Scientist: The target is CCDC92/74 N-terminal domain-containing protein.

Target sequence: MAATNLENQLHNAQKNLLFLQQEHASMLKGLHAEIRRLQQHCTDLTYELTLKNPNKIYFLNLQKKRKRKRKRKLDSHSKNNKNKP

Starting binder: SDDPELREKLAEVKRKQKEFKRNEIRELQEIIERIKELAKRNPGDPELQPKLKRLIRIIKRFMKAIKKED

Colleague: All structures and changes in binding here are predictions, not measurements.

Scientist: Would you expect E27F+I58A to help this binder engage the target?

Colleague: No, it should hinder engagement. Binder E27, in helix 1, hydrogen-bonds to target H24, while I58, in helix 2, has no stable contact. The variant cannot be placed reliably on the target, so contacts cannot tell us which edit is responsible. The starting design remains the current lead.

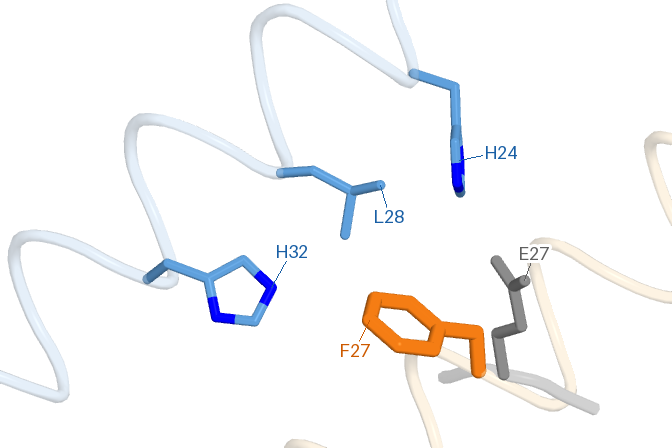
E27F near target H24, L28 and H32, with the old side chain gray, the new one orange and target residues blue. Only one of the repeated predictions is pictured each time, with dashes for its possible hydrogen bonds; a bond that most other predictions lack is treated as absent in the text.

Scientist: Might the I35L+K51P variant be expected to bind more poorly?

Colleague: No; binding should be similar. Leucine preserves binder position 35's hydrophobic contact with target I35. In helix 2, K51 rests against target L38, which proline only grazes. Neither edit is kept.

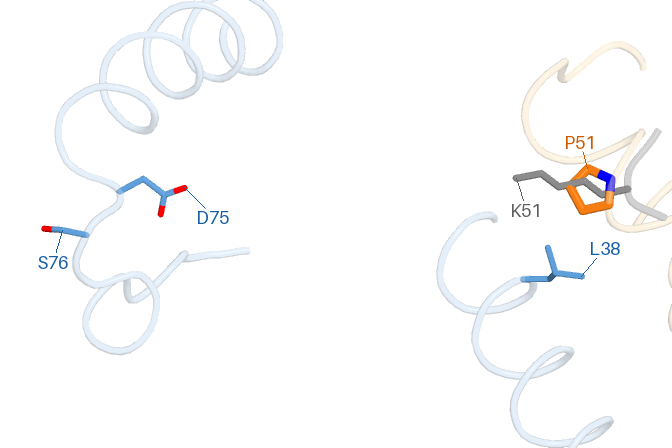
K51P with target L38, D75 and S76.

Scientist: For binding, is V13T an upgrade or a downgrade?

Colleague: Neither; a predicted sideways move, so valine stays. Threonine has a similar branched shape and meets the same target A13, Q14 and L17 from helix 1. Its hydroxyl appears tolerated.

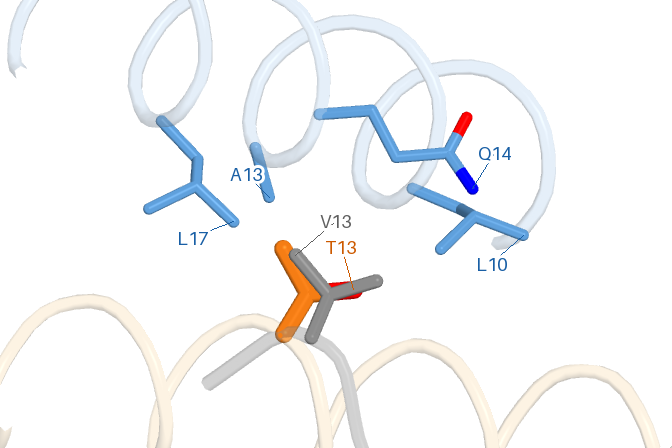
V13T with target A13, Q14 and L17.

Scientist: How would you characterise the impact of L38Q+E47Y on the bound state?

Colleague: Its computed stability is essentially unaltered. Binder L38 lies against target L38, Q39 and C42, whereas glutamine retains only Q39. In the binder's connecting loop, tyrosine settles against target H41, which E47 only brushes. Loss and gain may cancel, and the pair is dropped.

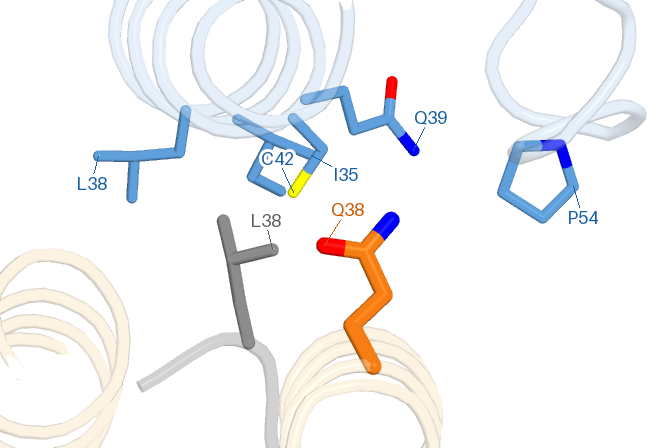
L38Q with target L38, Q39 and C42.

Scientist: Should R7H help engagement?

Colleague: No, predicted engagement seems unaffected. Both side chains lean on target L6 from early in helix 1, suggesting that arginine's charge is dispensable. The current lead stands.

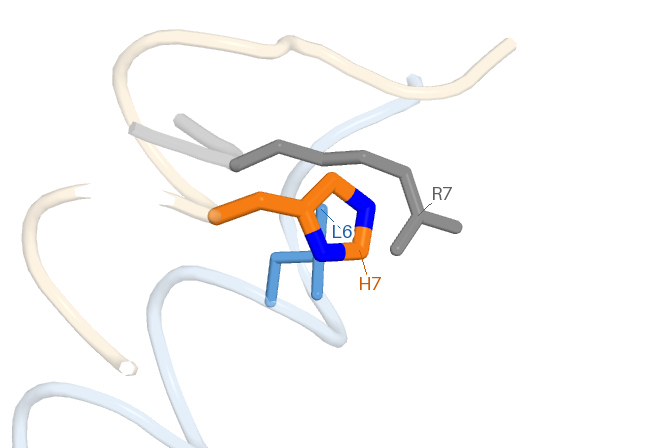
R7H beside target L6.

Scientist: Might K9R+I58K be expected to weaken binding?

Colleague: No; it should bind better, and it becomes the current lead. Arginine touches target L10 just as lysine does, and binder position 58 has no lasting contact before or after. Lysine may suit an exposed helix surface better than isoleucine, but the contacts neither explain the gain nor separate the edits.

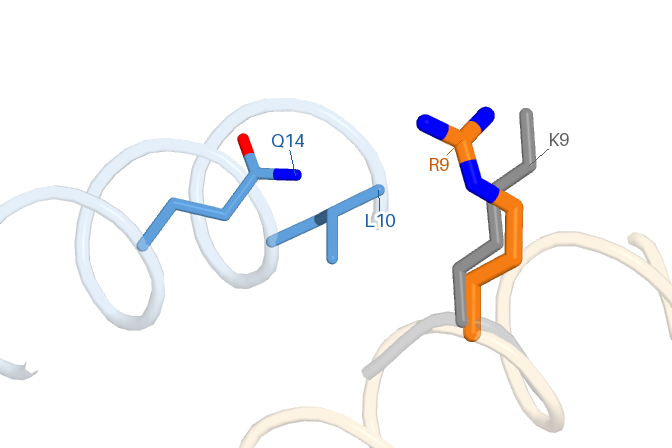
K9R near target L10 and Q14, with the old binder overlaid on the new pose.

Scientist: Is E24T+I31L an upgrade or a downgrade?

Colleague: A predicted upgrade, and both edits carry forward. In the middle of helix 1, threonine preserves glutamate's hydrogen bond and close contact with target H24. Binder I31 touches target H32, while leucine also reaches target L31 and I35. Binder L28 gains target L28, and binder I66 gains target H24. A snugger hydrophobic seam is a plausible cause, though neither edit is tested alone.

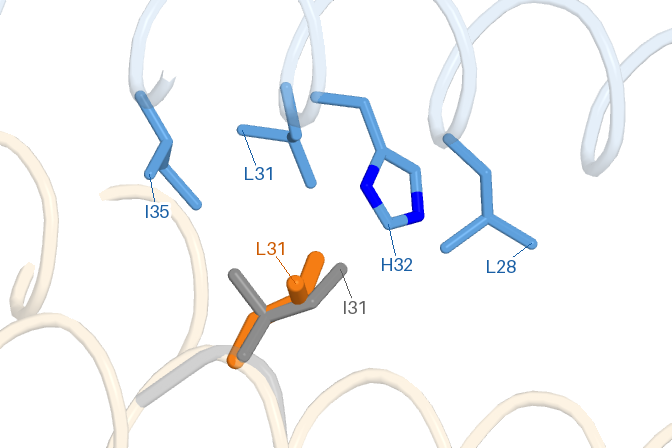
I31L with target L28, L31, H32 and I35, with the old binder overlaid on the new pose.

Scientist: What is the impact of S1Q+D3H on the bound state?

Colleague: It is modelled as unaltered. At the binder's N-terminus, S1 and D3 both skim target L6. Glutamine loses that touch, while histidine lies against target A3 and L6. Extra contact at this probably flexible end seems to count for little, and neither edit stays.

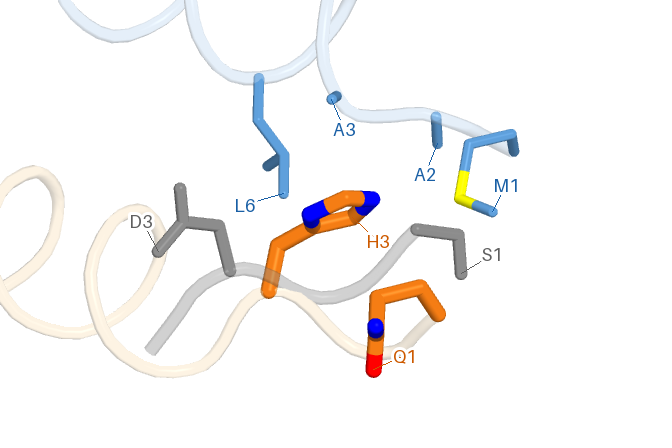
D3H and S1Q near target A3 and L6.

Scientist: Would you expect D2E+E27I to help?

Colleague: No, engagement should be much the same, so we leave both behind. Binder position 2 holds no contact either way. In the current lead, E27 rests on target L28, which isoleucine hardly reaches. This helix 1 position apparently does not require an acid.

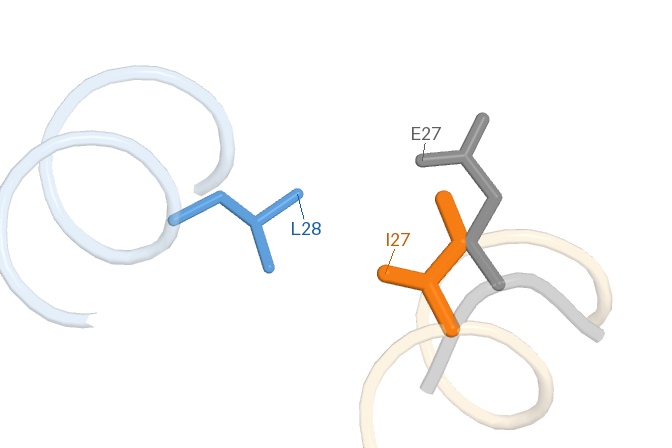
E27I beside target L28.

Scientist: Might the F20L variant bind more poorly?

Colleague: No; better binding is expected, making it the current lead. Leucine occupies phenylalanine's place in helix 1, against target L20, Q21 and H24. Binder I66 now also meets target M27, and binder S1 forms a backbone hydrogen bond with target A3. The edit earns the credit alone, perhaps because a smaller hydrophobic side chain lets the helices fit together more comfortably.

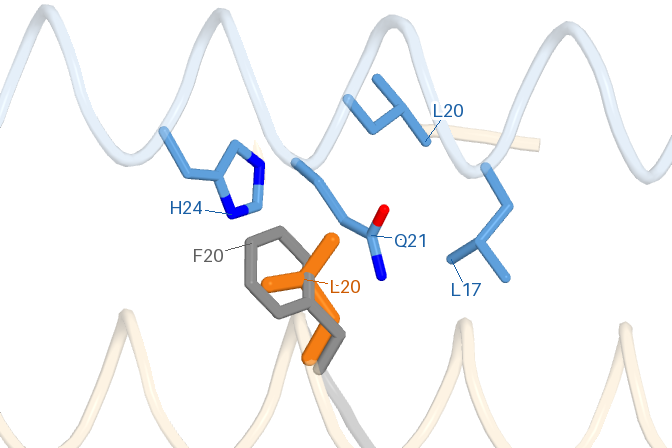
F20L with target L20, Q21 and H24.

Scientist: Is L31M+F62L an upgrade or a downgrade?

Colleague: Neither, by prediction, and it is not adopted. Flexible methionine adds target L28 and H32 to leucine's contacts with target L31 and I35. In helix 2, F62 spans target M27 and L31, but the smaller leucine reaches only M27. Binder T24 gains target L28, binder E27 hydrogen-bonds to target H32, and the S1 bond disappears. These changes may offset one another.

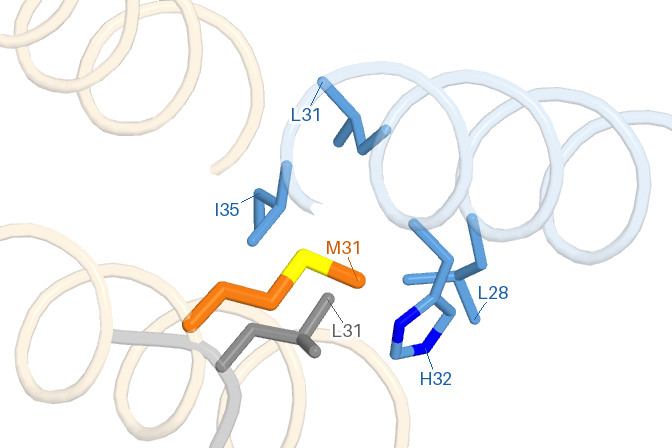
L31M with target L28, L31, H32 and I35.

Scientist: How does V13T+D45E affect the bound state?

Colleague: Its predicted stability holds level, so the current lead stays. Threonine again keeps valine's contacts. In the binder's loop, the longer glutamate reaches target L45, which aspartate only grazes. Binder Q17 shifts from target L20 to L17 and hydrogen-bonds to the target's A13 backbone, while the S1 bond is lost.

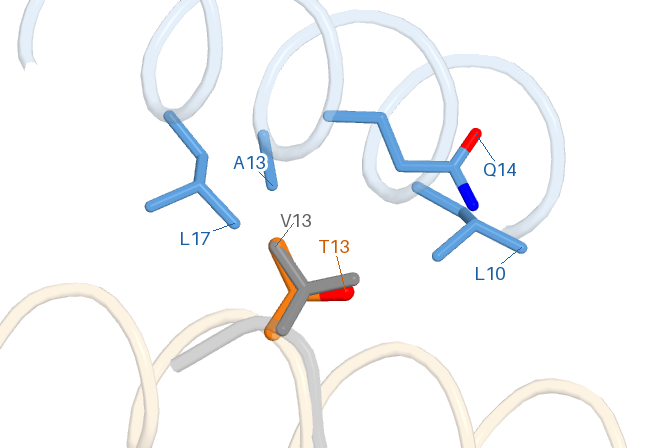
V13T with target L10, A13, Q14 and L17.

Scientist: Would E5S help the binder engage?

Colleague: No, computed engagement seems unaffected, and E5 stays. Neither side chain holds onto the target from this spot in helix 1. The S1 bond vanishes without evident cost, suggesting that it contributes little.

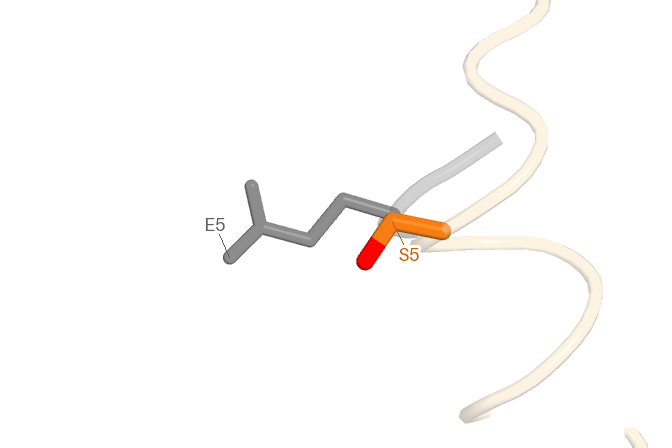
E5S, with no target residue close enough to draw.

Scientist: Might V13I+L52E be expected to bind more poorly?

Colleague: No; binding should be comparable. The larger isoleucine adds target L10 to valine's contacts, while glutamate gives up helix 2's faint touch between binder L52 and target L38. Binder D45 and E47 settle against target L45 and H41, binder K58 forms a salt bridge with target E34, and the S1 bond goes. The added contacts bring no net benefit, and the pair is set aside.

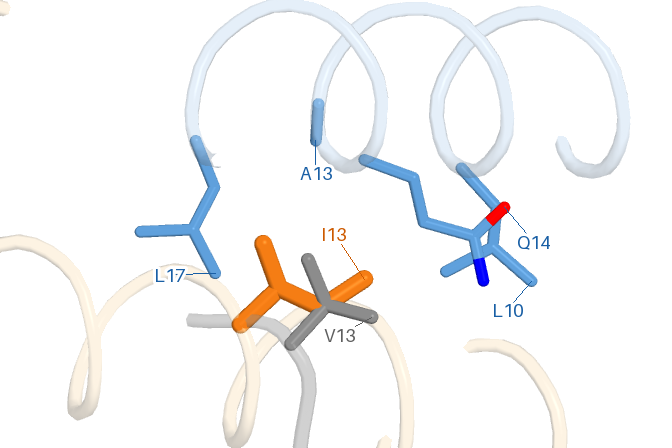
V13I with target L10, A13, Q14 and L17.

Scientist: Is E27R+L38I an upgrade or a downgrade?

Colleague: A sideways move in the predictions, so neither is retained. Arginine rests on target L28 as glutamate does, despite the reversed charge. At the end of helix 1, isoleucine keeps target Q39 but loses target L38 and C42. As with glutamine, that loss seems tolerable, although both come with a second edit.

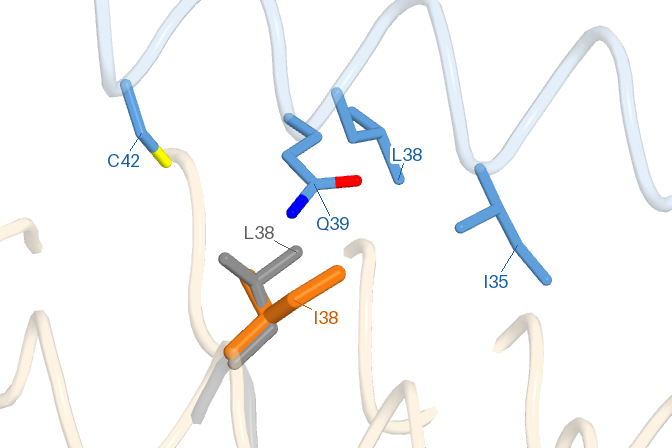
L38I with target L38, Q39 and C42.

Scientist: How would you characterise the impact of L52A?

Colleague: The modelled bound state is about as stable, and leucine stays. Both residues only brush target L38, so bulk here seems unnecessary. The salt bridge from binder K58 to target E34 appears and the S1 bond drops out.

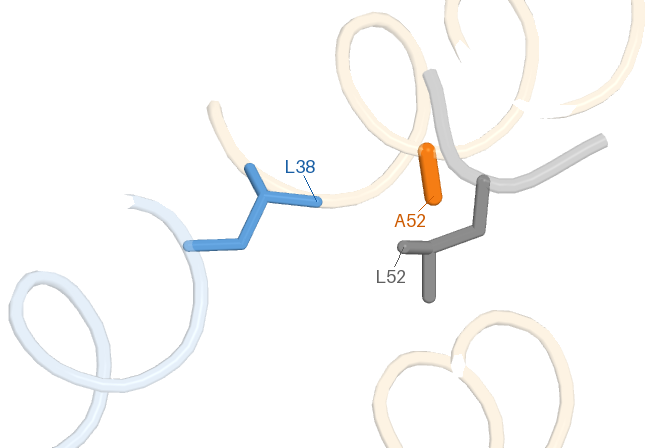
L52A beside target L38.

Scientist: Would you expect T24S+L48I to help?

Colleague: No, engagement should be unchanged, and neither is kept. Serine preserves threonine's contact and hydrogen bond with target H24, suggesting that the methyl group is optional. Early in helix 2, isoleucine retains target C42 but trades target L38 for H41. The S1 bond is again absent.

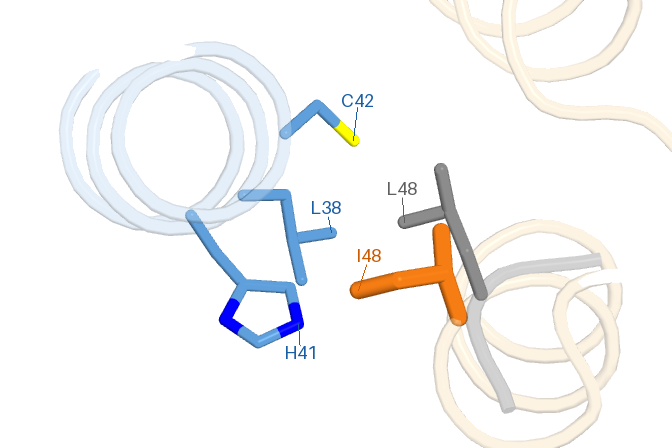
L48I with target L38, H41 and C42.

Scientist: Which design is best overall?

Colleague: The one carrying K9R+I58K, E24T+I31L and F20L. It is predicted to bind far better than the start, with a confidently modelled interface.

Final binder: SDDPELRERLAEVKRKQKELKRNTIRELQELIERIKELAKRNPGDPELQPKLKRLIRKIKRFMKAIKKED

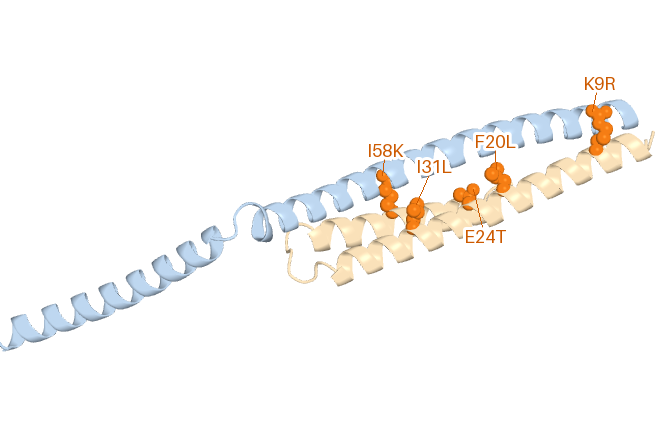
The final complex, with the target pale blue, the binder pale orange and side chains that differ from the start as orange spheres.

Scientist: What does this target want from a binder?

Colleague: The predictions favor a long, mostly hydrophobic stripe along the target's helix. Binder L6, L10, V13, L20, L28, L31, I35 and L38 supply it from helix 1, supported by L48, L55, I59, F62 and I66 from helix 2, though many of these are never varied.

The clearest preference is leucine over phenylalanine at binder position 20. Also favored, but only as pairs, are threonine at 24 with leucine at 31, and arginine at 9 with lysine at 58. Glutamate, threonine and serine at 24 all hydrogen-bond to target H24, so a polar partner there seems worth preserving. Position 13 accepts valine, threonine or isoleucine, and 27 tolerates either charge.

The predictions argue against combining phenylalanine at 27 with alanine at 58, and show little reward for chasing extra contacts at the binder's N-terminus or connecting loop.